How can a binder cover an exposed patch of nonpolar side chains and cysteines while also accommodating the lysine and arginines around it? That is the problem posed by this site on the 4Fe-4S ferredoxin iron-sulfur binding domain-containing protein from Thermodesulfobium. The binder is a nanobody, numbered sequentially along its chain rather than by an antibody convention. Every structure and binding effect described here is computed, not measured.

Target sequence: MRLKINPKKCIGCQKCMDACKEINNSPESRIFISKNESTESFKITYCTMCGICEKVCPVKAIDRRKGVIDINPDACVGCKTCYYMCPFGAIEMISRQSTHYVKIIAQKCNLCEKNNFVAACAQACPTEAIVQAAAISTE

Starting nanobody: QVQLQESGGGLVQAGGSLRLSCAASGSSIEELLMGWYRQAPGKQRELVAVILLTKIKYADSVKGRFTISRDNAKNTVYLQMDSLRPEDTAVYYCNADNYLEEYRQYWGQGTQVTVSS

A model of the two together, with the target as the first chain:
């Protein structure tokens, strides 16, 4: 289910970022492409689903469901612990607006839960630099 | 498959020190989420420390007294426990979370730490 990344196949087209924004109806992508000009290579910043953020969240706003680590935005208090603890840089702090106030929360990839866990970034990648691993066992 | 074996537990007086070791076999632990947990009699198992790559987090109750480290050449994780208190008495468990293989967790058998007052 998780993403498998081969940055050597990346051509920098950013179609993965566009697909991520579209599927989430968000101006902010949860996967990022950057270029190292000195090496002519690309870096893909993404969530590996390692789960360290879930283990360190002081309010237990982060859990694992079907092998996906996801943040509950209603439970998140914006403490930034997961943001600082992610070794992959895959968590961002964003503003969440409501009718009466603005709240800072953590946001990360949830493997396109709204798309039945079919990763839009992997579907959009033309070179297979981003591939989604096979689904859970047939059981 | 990862097999974990803890060692280094024992009886120590309050204020003393112990170093726990968790030797792993079967797979490299370098990229795994490794941790130490403890369970005192009649209590739920609680997180003591986690390490992933360069990121380390401690439980508040042990911060400043315990140090987690990893030696990738020996495929081993350590927990240095200093300034031990009677409330640190528990069975200590090593955990490996292999999130790369569908979030499989591996546990050691545990090692007893007893801190006398």
């Amino acid at each position: 289910m998780r993403l498998k990344i081969n940055p050597k196949k990346c051509i920098g087209c950013q179609k993965c970022m566009d697909a991520c924004k579209e599927i989430n109806n968000s101006p902010e992508s949860r996967i990022f492409i950057s270029k190292n000009e000195s090496t002519e290579s690309f870096k893909i910043t993404y969530c590996t689903m390692c789960g360290i953020c879930e283990k360190v969240c002081p309010v237990k706003a982060i859990d694992r469901r079907k092998g996906v680590i996801d943040i509950n935005p209603d439970a998140c208090v914006g403490c930034k612990t997961c943001y600082y603890m992610c070794p992959f840089g895959a968590i961002e702090m964003i503003s969440r607006q409501s009718t009466h106030y603005v709240k800072i929360i953590a946001q990360k990839c949830n493997l396109c839960e709204k798309n039945n866990f079919v990763a839009a970034c992997a579907q959009a990648c033309p070179t297979e630099a981003i591939v989604q691993a096979a689904a859970i066992s047939t059981e | 498959q990862v097999q974990l074996q803890e060692s280094g537990g024992g009886l120590v007086q309050a204020g003393g020190s112990l170093r726990l070791s968790c030797a792993a076999s079967g797979s490299s632990i370098e990229e795994l989420l490794m941790g130490w947990y403890r369970q005192a009699p009649g209590k739920q198992r609680e997180l003591v420390a986690v390490i992933l790559l360069t990121k380390i987090k401690y439980a508040d109750s042990v911060k400043g007294r315990f140090t987690i480290s990893r030696d990738n050449a020996k495929n081993t994780v350590y927990l240095q426990m200093d300034s031990l208190r009677p409330e640190d008495t528990a069975v200590y468990y090593c955990n490996a979370d292999n999130y790369l293989e569908e979030y499989r967790q591996y546990w050691g058998q545990g090692t007893q730490v007893t801190v006398s007052s």

Each round makes replacements in the parent sequence, the best design up to that point.

## Round 1

Binder L52, in CDR2, rests against target C50, I52 and P87, while E102, in CDR3, only grazes target I136. What does L52M/E102K do?

Prediction: The variant underperforms in silico. M52 gives up target I52 and reaches F88, and K102 finds no lasting partner. Branched leucine may fit this spot better, but the charge reversal could also be responsible.

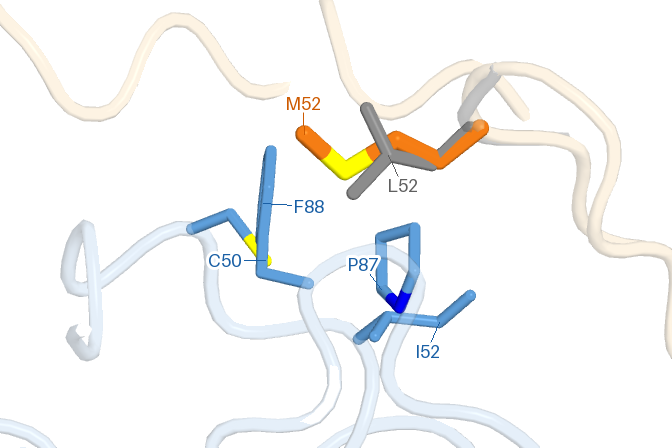
L52M beside target C50, I52, P87 and F88, with the old side chain gray, the new one orange and target residues blue. Only one of the repeated predictions is pictured each time, with dashes for its possible hydrogen bonds; only those that persist from model to model count as bonds in the text.

## Round 2

Binder V50, in CDR2, lies just within reach of target I52, K55 and V56. How does V50R fare?

Prediction: Predicted affinity decreases sharply, and the complex cannot be modelled reliably. Arginine probably crowds the space and brings positive charge too near target K55.

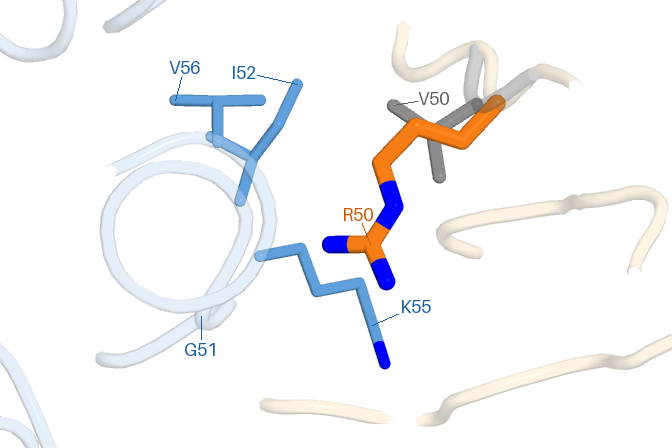
V50R laid onto the parent's pose, with target G51, I52, K55 and V56.

## Round 3

Binder V50 borders target I52, K55 and V56. In CDR3, Y99 lies across the target's T48, M49 and C50 loop, and Y103 leans on target R64. What follows from V50M/Y99V/Y103E?

Prediction: Predicted binding is much weaker, with no dependable binding orientation. Removing both aromatic rings may cost too much contact surface, or methionine may be too long for position 50.

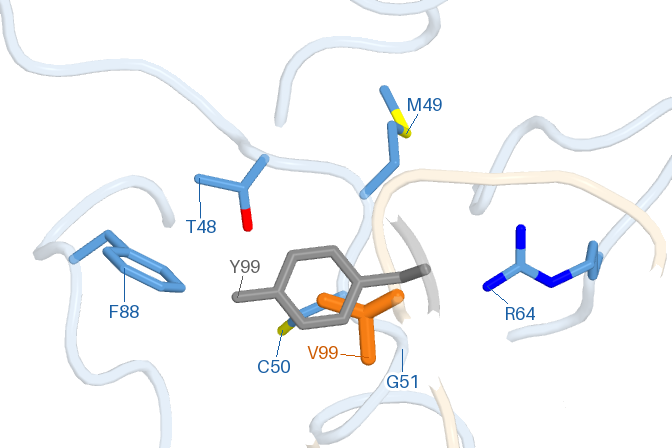
Y99V laid onto the parent's pose, with target T48, M49, C50, G51, R64 and F88.

## Round 4

Binder K57, in CDR2, lies against the helical target residues V56 and M85, and E102 skims target I136. What is the effect of K57F/E102R?

Prediction: The pair is computed to be favorable and becomes the parent sequence. F57 keeps V56 and M85 and adds target T81, R102 brushes target E139, and binder V50 settles against target I52. A phenyl ring plausibly suits this nonpolar surface better than lysine, though neither replacement is tested alone.

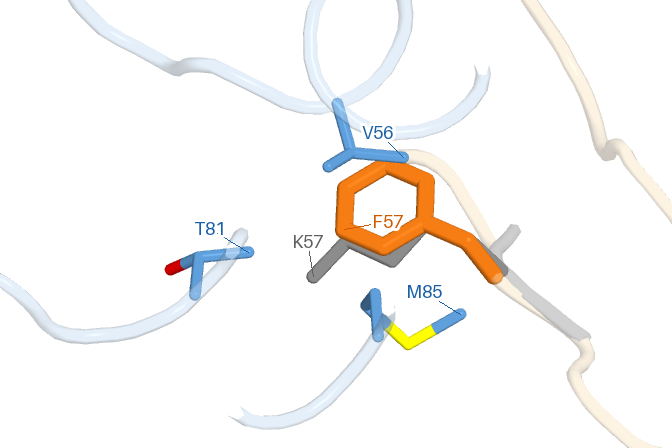
K57F with target V56, T81 and M85.

## Round 5

Binder T54, in CDR2, has no consistent target partner. In CDR3, R102 brushes target E139 and Q105 grazes target K55. How does T54D/R102K/Q105R compare?

Prediction: Predicted affinity increases, and all three replacements carry forward. D54 only skims target P87, while K102 and R105 make no persistent contact, so the contacts leave the gain unexplained.

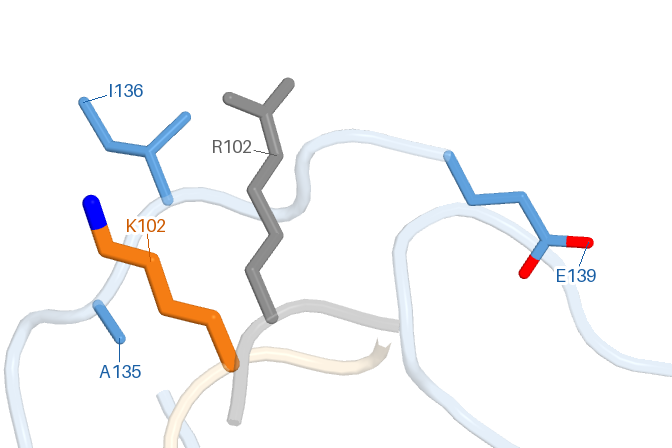
R102K with target A135, I136 and E139.

## Round 6

Binder E101, in CDR3, makes glancing contact with R2 on a target strand. What does E101W do?

Prediction: It is predicted to diminish binding greatly. Tryptophan also just grazes R2, so its bulk adds little contact. The loss may reflect removal of a negative charge near the arginine, or a change in the loop's shape.

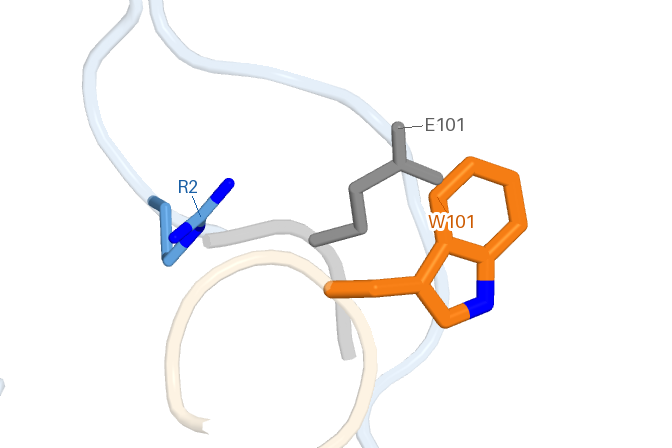
E101W beside target R2.

## Round 7

Binder L52 covers target C50, I52 and P87, and Y103 rests on target R64. What happens with the polar amides of L52N/Y103Q?

Prediction: The variant underperforms badly in silico, and its placement is uncertain. Asparagine would find few hydrogen-bond partners on the nonpolar patch, and glutamine lacks a ring to lay against arginine. Either could account for the loss.

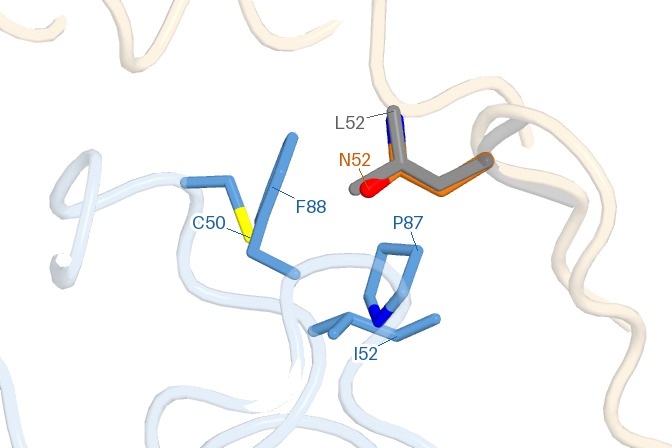
L52N laid onto the parent's pose, with target C50, I52, P87 and F88.

## Round 8

Binder L33, in CDR1, contacts target G51, I52 and K55. L53, in CDR2, sits against target P87 and F88, and Y103 against target R64. How does L33R/L53Y/Y103R fare?

Prediction: The combination is computed to be strongly unfavorable and yields no trustworthy complex. The new arginines would face target K55 and R64, so repulsion is a likely contributor, and tyrosine may be too bulky at 53.

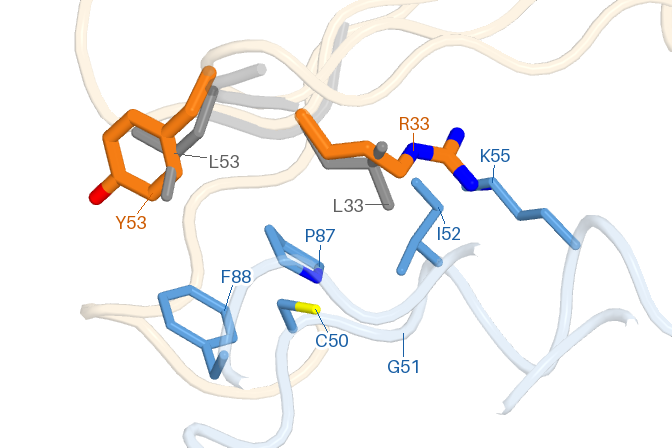
L33R and L53Y laid onto the parent's pose, with target C50, G51, I52, K55, P87 and F88.

## Round 9

Binder Y99 spreads over target T48, M49 and C50. What does Y99Q do by itself?

Prediction: Predicted binding is far weaker, and the nanobody has no well-defined position. This single replacement suggests that the loop needs tyrosine's broad, flat surface, which a flexible amide cannot supply.

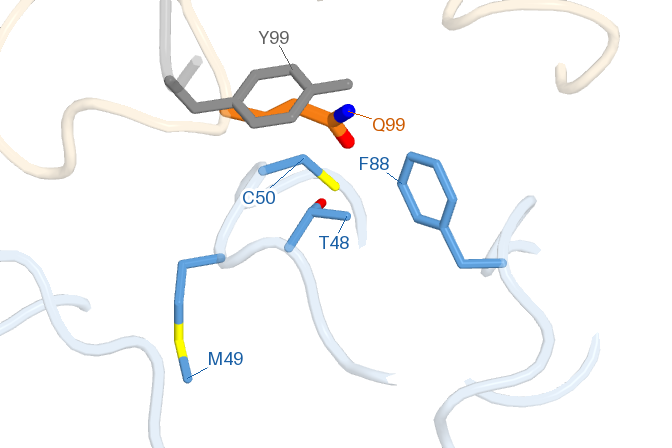
Y99Q laid onto the parent's pose, with target T48, M49, C50 and F88.

## Round 10

Binder F57 contacts target V56 and M85, Y99 covers target T48, M49 and C50, and L100 in CDR3 forms a backbone hydrogen bond with target R2. What comes of F57I/Y99I/L100D?

Prediction: Predicted affinity decreases steeply, leaving no reliable model of the complex. Losing the ring at 99 again accompanies a large drop, hinting that nonpolar character is not enough there, although the other replacements may contribute.

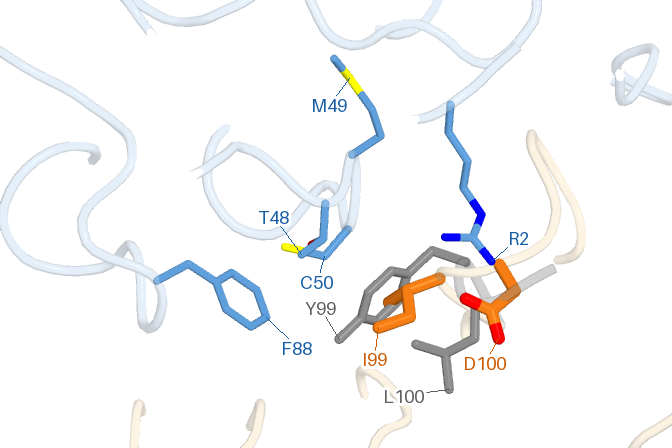
Y99I and L100D laid onto the parent's pose, with target R2, T48, M49, C50 and F88.

## Round 11

Binder L52 nestles against target C50, I52 and P87, and D97, in CDR3, forms a salt bridge with target K55. What is the effect of L52F/D97R?

Prediction: The pair is predicted to diminish binding severely, and its orientation is unresolved. Arginine would turn the attraction to K55 into repulsion, while phenylalanine may overfill the space at 52.

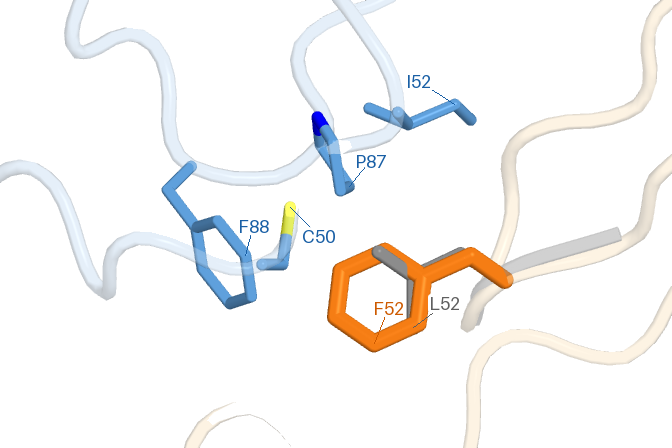
L52F laid onto the parent's pose, with target C50, I52, P87 and F88.

## Round 12

Binder K102 has no lasting contact with the target. How does K102E, which restores the starting residue, compare?

Prediction: It outperforms the parent sequence in silico and takes its place. E102 also lacks a stable partner, but binder Y99 trades target M49 for F88. Glutamate may act indirectly, through the shape of CDR3 or its charge near a basic surface. This suggests that lysine at 102 contributes to the loss in round 1 and does not drive the gain in round 5.

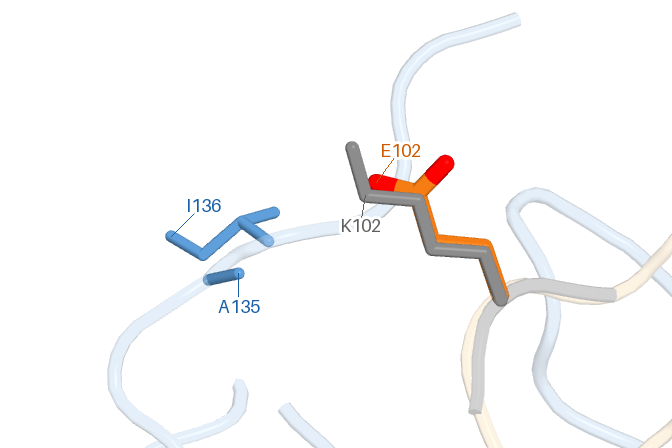
K102E with target A135 and I136.

## Round 13

Binder L33 presses against target I52 and K55. What does L33H do?

Prediction: Predicted binding is much weaker, with no convincing arrangement of the two proteins. A rigid, polar ring probably matches isoleucine and the hydrocarbon stem of lysine less well than leucine does.

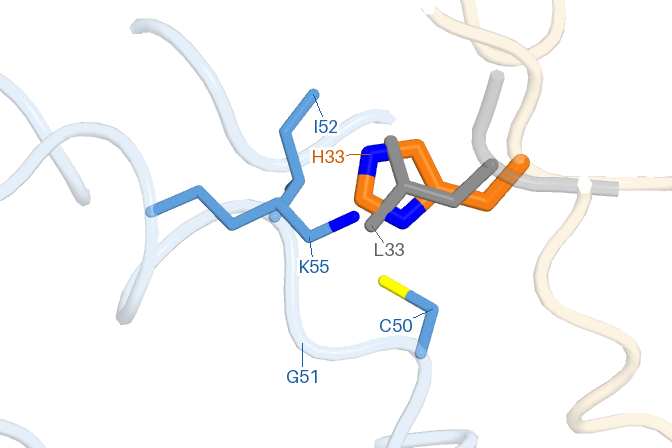
L33H with target C50, G51, I52 and K55.

## Round 14

Binder L33 contacts target I52 and K55, V50 also meets target I52, and R105 sits near the like charge of target K55. How does L33Y/V50I/R105F fare?

Prediction: The set is computed to be highly unfavorable, and the modelled placement is doubtful. Enlarging both side chains beside target I52 may crowd it, outweighing any relief from removing the positive charge at 105.

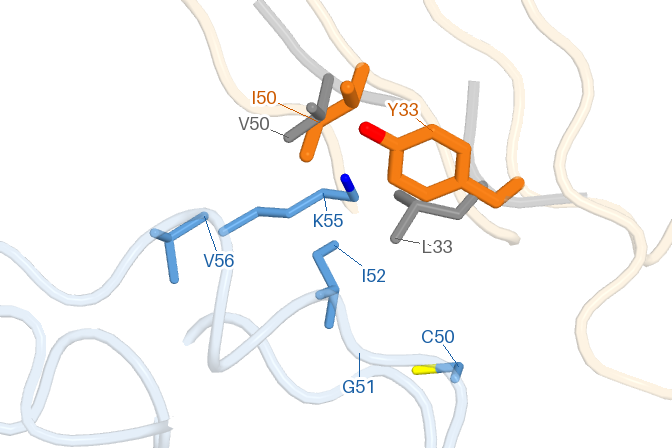
L33Y and V50I with target C50, G51, I52, K55 and V56.

## Round 15

Binder L53 lies on target P87 and F88. L100 makes a backbone hydrogen bond with target R2, which E101 grazes. What follows from L53P/L100F/E101W?

Prediction: The variant underperforms by a wide margin in silico, without a credible binding mode. E101W is heavily penalized alone in round 6 and may suffice here. Proline could also distort CDR2.

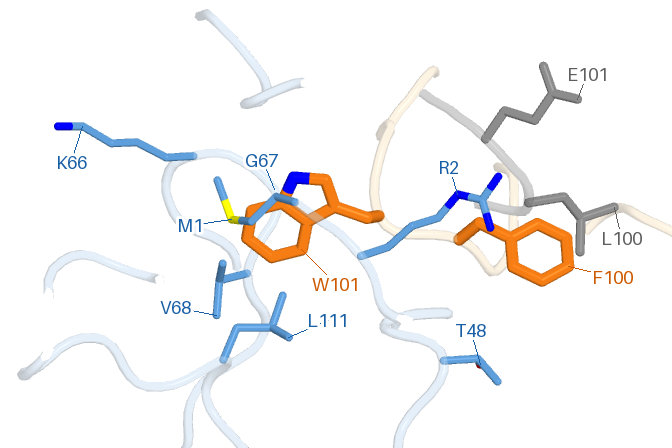
E101W and L100F laid onto the parent's pose, with target M1, R2, T48, K66, G67, V68 and L111.

## Round 16

Binder L33 meets target I52 and K55, F57 meets V56 and M85, and Y103 meets R64. What does L33M/F57Y/Y103F do?

Prediction: Predicted affinity decreases greatly. M33 and F103 keep the same partners, while Y57 holds target V56 but loses M85. That loss may matter, but the contacts do not fully explain so large a drop.

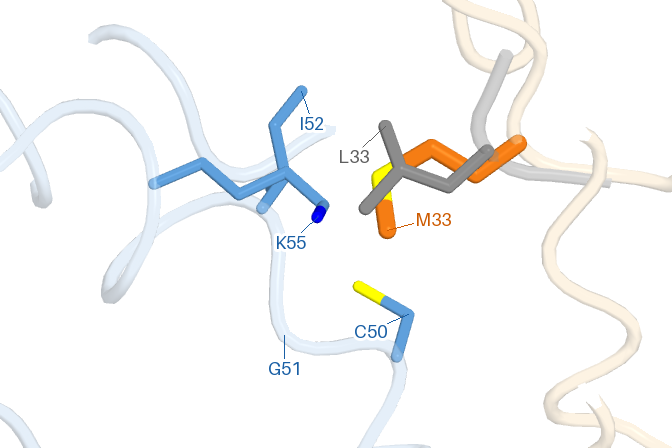
L33M with target C50, G51, I52 and K55.

## What the predictions favor

The best design comes from round 12 and differs from the start by T54D/K57F/Q105R. Its predicted binding is far stronger, and its interface is modelled with confidence.

Final nanobody: QVQLQESGGGLVQAGGSLRLSCAASGSSIEELLMGWYRQAPGKQRELVAVILLDKIFYADSVKGRFTISRDNAKNTVYLQMDSLRPEDTAVYYCNADNYLEEYRRYWGQGTQVTVSS

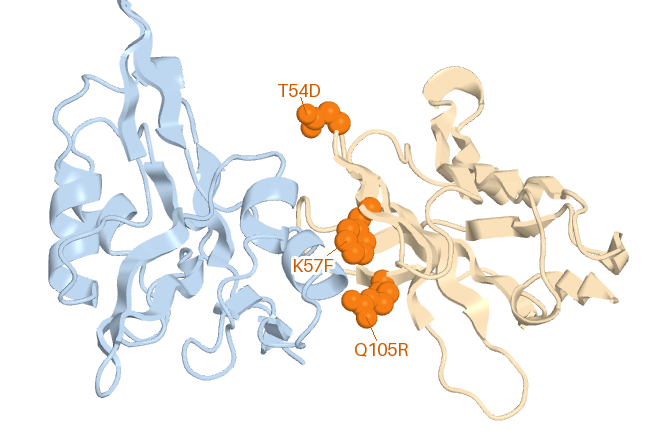
The final complex, with the target pale blue, the binder pale orange and side chains that differ from the start as orange spheres.

The predictions favor compact aliphatic side chains over the target's nonpolar center: binder L33, V50 and L52 around target I52, and L53 on P87 and F88. Aromatic rings flank them, with binder F57 on target V56 and M85, Y99 on T48, C50 and F88, and Y103 on R64.

Target K55 is the polar focus. It hydrogen-bonds to binder Y37 in the framework and N95 in CDR3, forms a salt bridge with D97 and rests against framework L47. Binder R105 is tolerated nearby despite its charge. Elsewhere, the binder's own K55 hydrogen-bonds to the backbone of target Y84, and binder L100 makes a backbone hydrogen bond with target R2. Glutamate is preferred to tryptophan at binder 101 and to lysine at 102, despite little direct contact.

Single replacements argue most clearly against a polar ring at binder 33, a long cation at 50, an amide in place of the ring at 99 and a bulky aromatic at 101. Combined replacements suggest, less firmly, avoiding larger or more polar side chains around target I52, reversal of the charge on binder D97, and arginine at binder 33 or 103.